Nanobody designs against phosphoheptose isomerase

The target is phosphoheptose isomerase: MYQDLIRNELNKALQTLQNFLSDERHIQSIEDAAKLIADTFKAGGKVLSCGNGGSHCDAMHFAEELTGRYRENRPGYPAIAISDPSHLSCVSNDFGYEQVFSRYVEAVGNKGDVLVGISTSGNSANIIRAIDAARAKGMRVIVLTGKEGGKMAGSADVEIRVPHFGYADRIQEIHIKAIHILILLIEKEMVAQG

The starting nanobody, numbered sequentially rather than by an antibody scheme: DVQLVESGGGLVQPGGSLRLSCAASGFTSSISAMGWFRQAPGKEREFIGAIARKDGRTWYAYSEKGRFTISRDNSKNTLYLQMNSLRPEDTAVYYCAAQRADSDYGEGEAYWGQGTLVTVSS

In silico complex, binder last:
């Protein structure tokens, strides 16, 4: 009988969200990240996003909602998920998978741009390399992390950390919620420039 | 590997207090966080709270409302759970857990203690 299992899993997701919501540091970090990204767009810069697995899906989701559409029609904003399969294949083969995001940042990132790195563990080596490359390029860094923040703790201009003892799926669920809220706030910031 | 040993459980009256301890040994550098869970009879194990190893930042289940406090003694690799204003509903086996640091792509595996029984009854 699976209904109790289903209810239990949904309740775990609810508790994870309640725990996240109850700490004002998380609310502040989402606001700070959205303002940083909006300021970047106003200054003519762009955002690069990256992640692995489900966090790769989140990086793409983030970028497409900025270039395409979220809710209301408005101008597209310059965001690129590092996801070109020719690039990923080439860099993985020639330099190693650890370099796939950092190599793109080196080539495409400009001073004043923002990197959004997404890692549920905070320890993904290729995200850490991308952060290093972004810093060397004079970019600002936002990370969406989880657990105890891992090696990425303290390494970004803004960290949205989902503290969670358990599987990464509950962290990713909060990450996509944060992403939607970031897009909403960015839109509001861009419109408020009256 | 990491071994976790809980202690401090026992029988306590409603309104009372207990302090549980969890001693960690073995390859403790592989731990990213330590935490407390409990499992009441007929229920699934539930999260109480945890503390991050690197920066000591704590977080708690929303439902705990400040009756329980997690602390640590790094010099002894020991995690504590201070439980106050105990109620019969707090009767459970209490487990110490340690979250592994090394999983980037899979679900993290935790190390678990054997548990210590807390009974709250008059």
């Amino acid at each position: 009988m699976y209904q109790d299992l289903i209810r239990n899993e949904l309740n775990k997701a609810l508790q994870t969200l309640q725990n996240f919501l109850s700490d004002e540091r998380h609310i502040q970090s989402i606001e700070d990240a959205a303002k940083l990204i909006a300021d970047t767009f106003k200054a003519g810069g762009k955002v690069l996003s990256c992640g692995n697995g489900g966090s790769h899906c989140d990086a793409m989701h983030f970028a497409e909602e900025l270039t395409g559409r979220y809710r209301e029609n408005r101008p597209g904003y310059p965001a690129i998920a590092i996801s070109d399969p020719s690039h990923l294949s080439c860099v993985s083969n020639d330099f190693g998978y650890e370099q796939v995001f950092s190599r793109y940042v080196e080539a495409v990132g400009n001073k004043g741009d923002v990197l959004v790195g997404i890692s549920t563990s905070g320890n993904s080596a290729n995200i850490i390399r991308a952060i290093d490359a972004a810093r060397a390029k004079g970019m600002r860094v936002i990370v969406l992390t989880g657990k105890e923040g891992g090696k990425m703790a303290g390494s970004a201009d803004v960290e949205i950390r989902v503290p969670h003892f358990g599987y990464a799926d509950r962290i990713q669920e909060i990450h996509i919620k944060a992403i939607h809220i970031l897009i909403l706030l960015i839109e509001k910031e861009m419109v408020a420039q009256g | 590997d990491v071994q976790l040993v809980e202690s401090g459980g026992g029988l306590v009256q409603p309104g009372g207090s207990l302090r549980l301890s969890c001693a960690a040994s073995g390859f403790t550098s592989s731990i990213s966080a330590m935490g407390w869970f409990r499992q009441a009879p007929g229920k699934e194990r539930e999260f109480i709270g945890a503390i991050a190893r690197k920066d000591g930042r704590t977080w708690y289940a929303y439902s705990e409302k400040g009756r329980f406090t997690i602390s640590r003694d790094n010099s002894k690799n020991t995690l504590y759970l201070q439980m106050n204003s105990l109620r019969p509903e707090d009767t459970a086996v209490y487990y110490c857990a340690a979250q592994r640091a090394d999983s980037d792509y899979g679900e993290g595996e935790a190390y678990w203690g054997q548990g210590t029984l807390v009974t709250v009854s008059s």

All structures and binding effects here are predicted by computation, and none is measured.

The first design carries K54T in CDR2 and ranks about level with the start. Lys54 hydrogen-bonds to the backbone of target Gly150, and the shorter threonine bonds to that of Glu148 instead. Binder Gln99 gains a hydrogen bond to Glu148, while binder Tyr105 leaves target Asn52. The exchanges appear to balance, and the starting sequence remains the current lead.

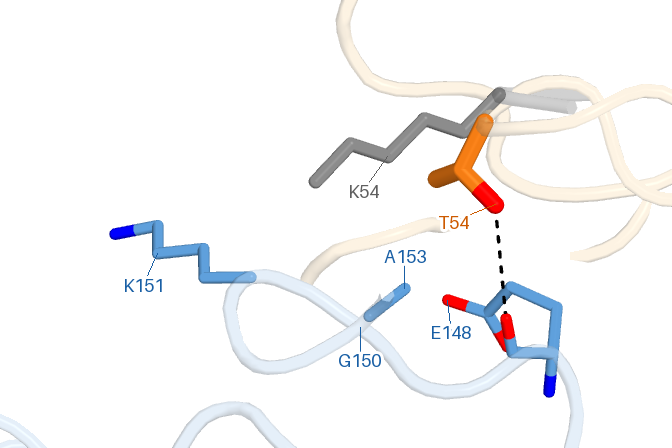
K54T, with the old side chain in gray, the new one in orange, and target Glu148, Gly150, Lys151 and Ala153 in blue. Throughout, dashed lines are the polar contacts of just the one model drawn; a bond that most other predictions lack is treated as absent in the text.

K54E/D104L ranks lower. In the lead, Lys54 bonds to the backbone of target Gly150, and Asp104 in CDR3 bonds to target Ser121. The variant cannot be placed reliably, so its contacts are unknown. Either an acid near target Glu148 or leucine's inability to bond with serine could be responsible.

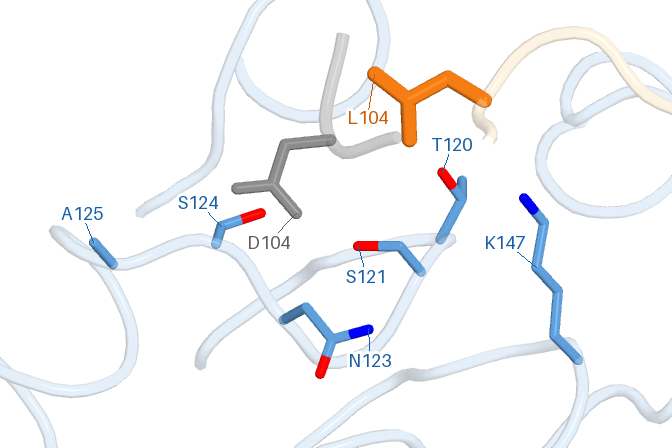
D104L laid onto the earlier design's pose, near target Thr120, Ser121, Ser124 and Lys147.

S32R/G108P is predicted to improve binding and becomes the current lead. In CDR1, Arg32 gives up serine's hydrogen bond to target Glu148 but still lies against it, now with a complementary charge. In CDR3, Gly108 only grazes target Tyr167, whereas proline rests on Gly166 and Tyr167 and may stiffen the loop. Binder Ala50 also meets target Phe165 and Lys54 bonds to the backbone of target Ala153, though Tyr105 loses target Asn52. Both swaps carry forward, their separate shares unknown.

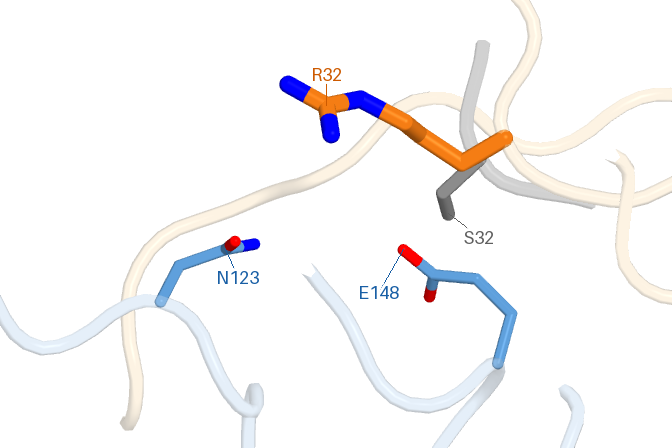
S32R beside target Asn123 and Glu148.

With G35I/A50S, predicted affinity is far lower. Gly35 in CDR1 sits at the edge of target Phe165, and Ala50 in CDR2 lies against it. No dependable arrangement emerges for the variant. Isoleucine may crowd the ring, and serine may make its surroundings too polar.

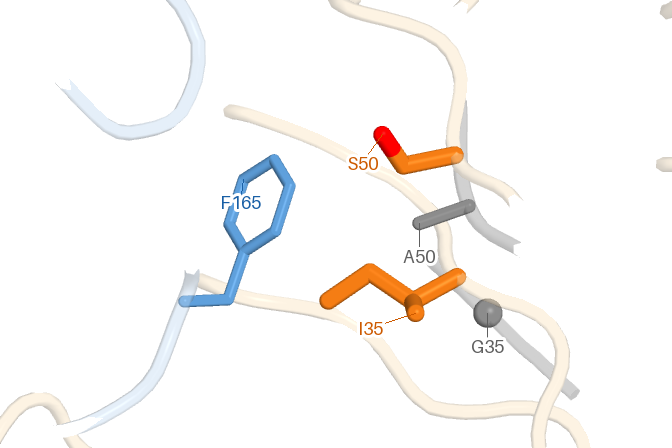
G35I/A50S around target Phe165.

K54W/T58W, both in CDR2, ranks much worse. The lead's Lys54 bonds to the backbones of target Lys151 and Ala153, and the backbone of Thr58 bonds to target Arg25. Two bulky indoles may be hard to fit around these polar contacts, but the variant's placement is too uncertain to tell.

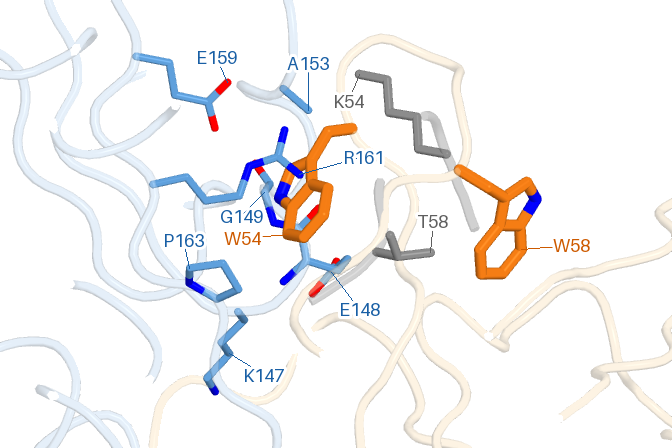
K54W/T58W laid onto the earlier design's pose, with target Glu148, Ala153, Arg161 and Pro163.

The single swap R32E is predicted to destabilize the complex severely. Arg32 lies against target Glu148, so the swap would set one acid beside another. Repulsion is the likely cause, although there is no trustworthy model of the new contacts.

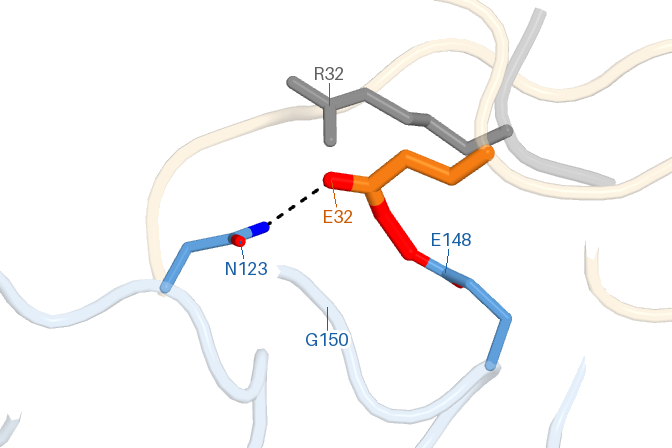
R32E with target Asn123, Glu148 and Gly150.

G35V/D104I ranks far lower and has no well-defined binding position. In the lead, Gly35 is in marginal contact with target Phe165, as is Asp104 with target Ser121. Valine may intrude on the ring's space, while isoleucine brings a greasy side chain to a polar loop.

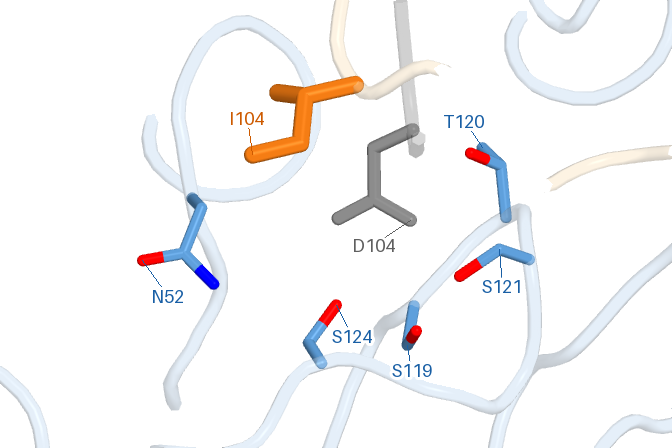
D104I laid onto the earlier design's pose, near target Asn52, Thr120, Ser121 and Ser124.

W59Q is predicted to impair binding greatly. Trp59 in CDR2 rests on target Pro163. Glutamine still touches that proline and adds a hydrogen bond to its backbone, while target Phe165 gains binder Ala33 and loses binder Ala97. A broad aromatic face against the proline ring seems to be worth more than the added bond.

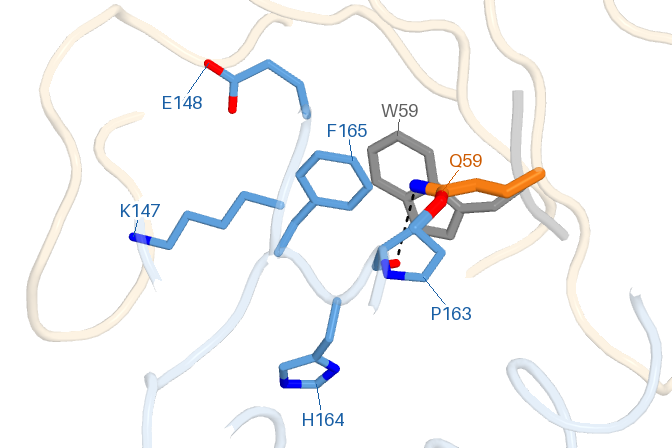
W59Q with target Glu148, Pro163, His164 and Phe165.

M34Y/E109D ranks worse. Position 34 in CDR1 only skims target Phe165 with either side chain, and position 109 in CDR3 has no lasting target contact, so direct contacts do not explain the result. The effect may be indirect: binder Ala50 leaves Phe165 and Lys54 loses its bonds to the target backbone, despite new contacts with target Lys147 and Tyr167.

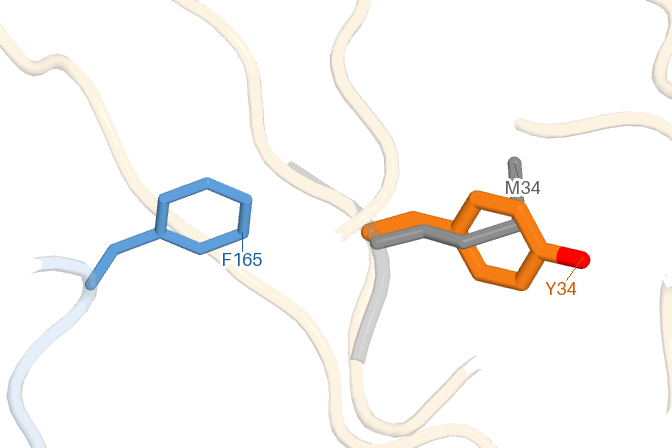
M34Y near target Phe165.

For Q99M/E107R in CDR3, predicted affinity is lower. Methionine lies on target Phe165 as glutamine does, and Arg107 stays against target Tyr167 but lacks glutamate's hydrogen bond to it. Binder Phe37, Phe47 and Ala50 all lose Phe165, while Ala33 and Trp59 gain it. The missing bond or the rearranged pocket could account for the drop.

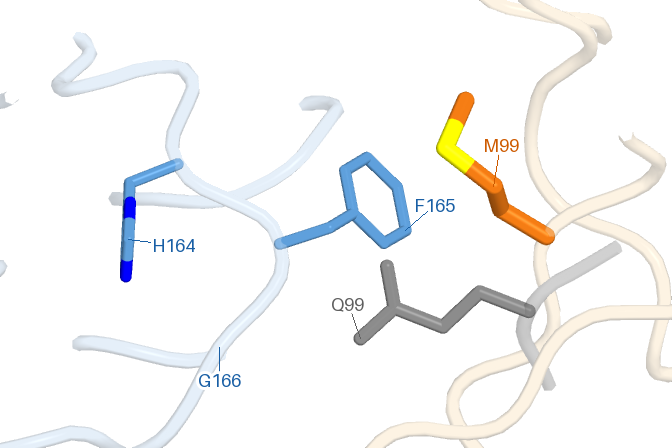
Q99M with target His164, Phe165 and Gly166.

R57Y ranks higher and is carried forward with S32R/G108P as the current lead. Arg57 in CDR2 lies against target Arg25 and Arg161, a positive charge among positive charges. Tyrosine keeps those contacts and the hydrogen bond to target His26, and also reaches Pro163. The gain plausibly comes from removing repulsion while filling the site with a flat ring, a good partner for arginine and proline.

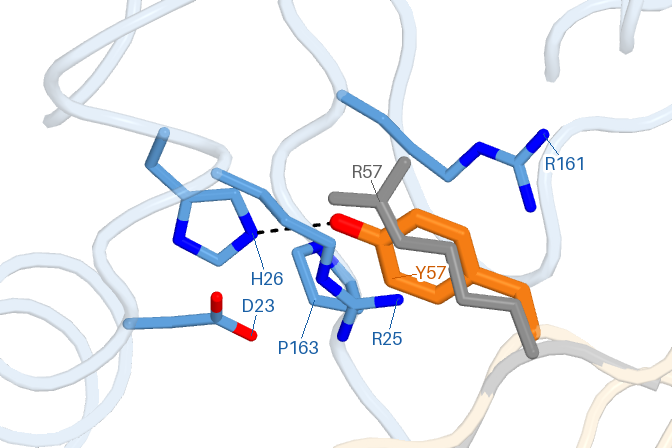
R57Y among target Arg25, His26, Arg161 and Pro163.

R32S/Q99E is predicted to impair binding. In the current lead, Arg32 forms a salt bridge with target Glu148, which serine replaces with a hydrogen bond. Glu99 keeps glutamine's contact with target Phe165, pairs with Lys147 and bonds to the Gly166 backbone, but it also sits near Glu148. That target acid thus loses a positive partner and gains a negative neighbor, which may outweigh the new bonds.

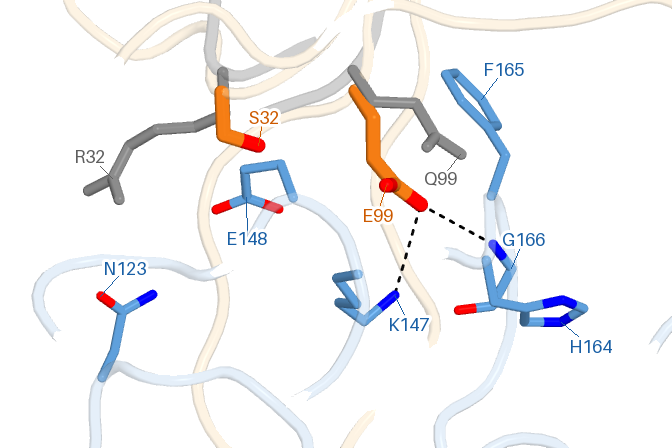
R32S/Q99E with target Lys147, Glu148, Phe165 and Gly166.

Y57S ranks far worse. Serine hydrogen-bonds to target Arg161 but gives up tyrosine's packing against Arg25, Arg161 and Pro163 and its bond to His26. Binder Ala50 and Lys54 lose contacts too. Since serine is also neutral, the site evidently needs a side chain that fills it, beyond simply avoiding positive charge.

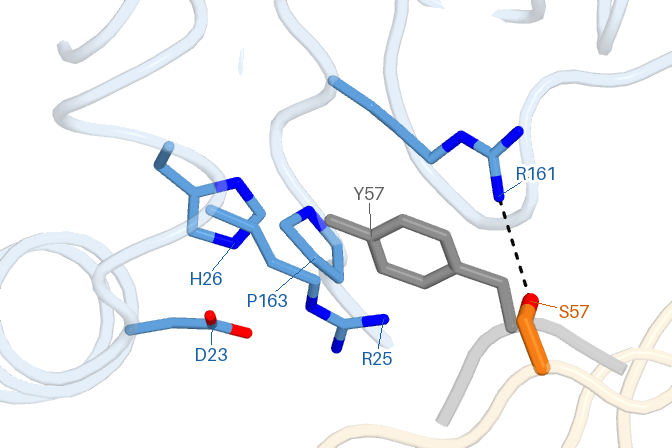
Y57S among target Arg25, His26, Arg161 and Pro163.

W59L leaves predicted affinity much lower. Tryptophan spans target Glu148 and Pro163 in this lead, whereas leucine touches Asn19 and Pro163. Target Phe165 loses binder Phe37 and Ala97, though it gains Ala33 and a backbone bond from Gln99. Together with the glutamine result, this suggests that the indole's size and shape matter, and that hydrophobicity alone is not enough.

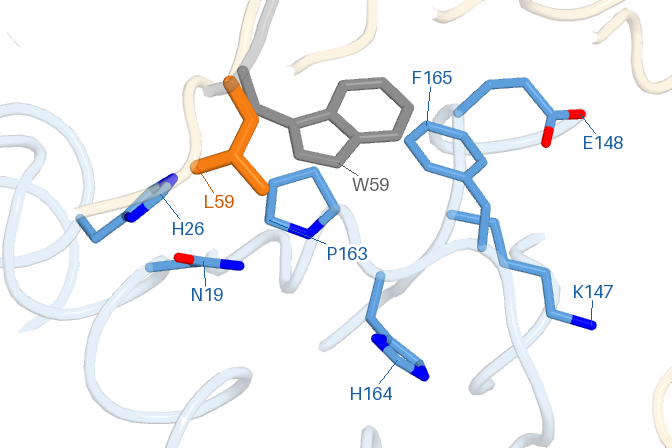
W59L with target Asn19, Glu148, Pro163 and Phe165.

K54L/D55Y in CDR2 is predicted to destabilize the complex strongly. Lysine's bonds to the backbones of target Lys151 and Ala153 disappear, and leucine finds no stable partner. Tyr55 trades aspartate's salt bridge with target Arg161 for a bond to the Glu148 backbone, and binder Tyr57 loses its bond to target His26. The earlier tolerance of Thr54 points toward the lost salt bridge, but threonine can hydrogen-bond where leucine cannot, so both swaps may contribute.

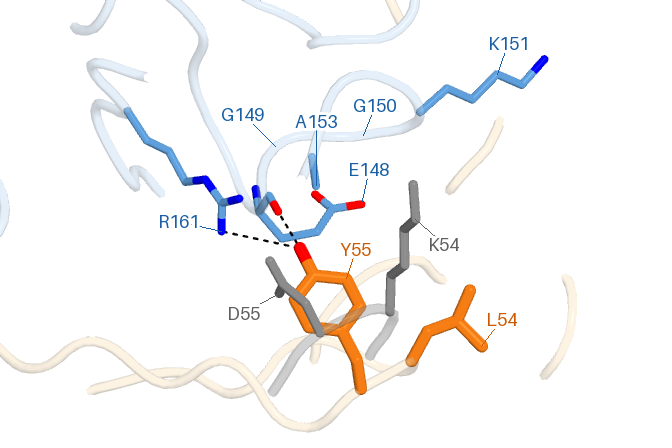
K54L/D55Y with target Glu148, Lys151, Ala153 and Arg161.

G35L/S103G ranks lower. Leucine presses on target Phe165, which glycine hardly reaches, and binder Pro108 joins it, but binder Ala50 and Ala97 lose the ring. In CDR3, Gly103 drops serine's faint contact with target Lys147. Bulk at position 35 seems to displace existing packing, although a looser CDR3 could also play a part.

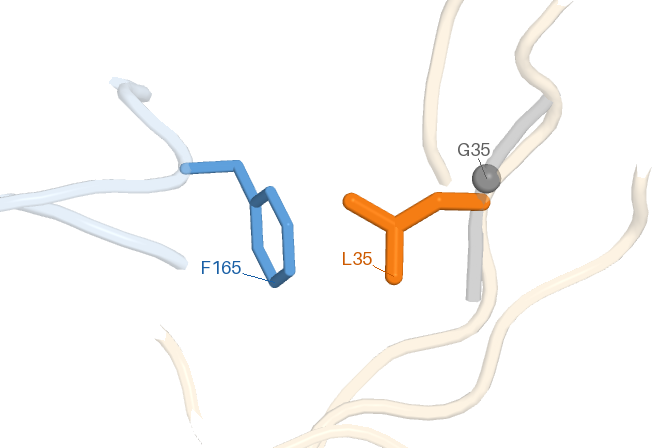
G35L beside target Phe165.

The best design overall is S32R/R57Y/G108P, which ranks far above the start and has an interface predicted with moderate confidence. Its sequence is: DVQLVESGGGLVQPGGSLRLSCAASGFTSSIRAMGWFRQAPGKEREFIGAIARKDGYTWYAYSEKGRFTISRDNSKNTLYLQMNSLRPEDTAVYYCAAQRADSDYGEPEAYWGQGTLVTVSS

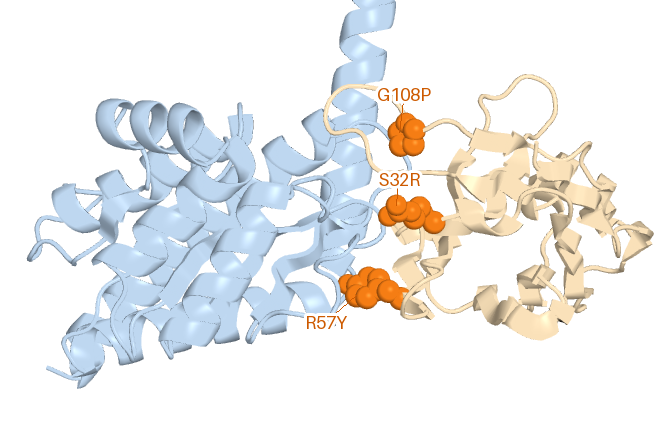
The whole final complex, with the target in pale blue, the binder in pale orange and the S32R/R57Y/G108P side chains as orange spheres.

The predictions favor a binder that surrounds target Phe165 with a largely nonpolar pocket, made of framework Phe37 and Phe47 with Ala50, Ala97 and Gln99. Glycine looks safest at binder position 35, since every design with a larger residue there ranks lower, though each carries a second swap.

In CDR2, they favor large aromatics: Trp59 on target Pro163 and Glu148, and a neutral Tyr57 against target Arg25, Arg161 and Pro163, bonded to His26. Single swaps support both choices. They also favor complementary charges, with binder Arg32 facing target Glu148 and, less directly tested, Asp55 facing target Arg161. Position 54 appears to want a side chain that can hydrogen-bond to the target backbone, as lysine and threonine do. In CDR3, where the evidence comes only from paired swaps, the preferred residues are Pro108 against target Gly166, with Asp104 and Glu107 bonding to target Ser121 and Tyr167 respectively.

The predictions argue against acids near target Glu148, positive charge between target Arg25 and Arg161, smaller nonaromatic side chains at binder positions 57 and 59, and greasy replacements for the binder's hydrogen-bonding residues.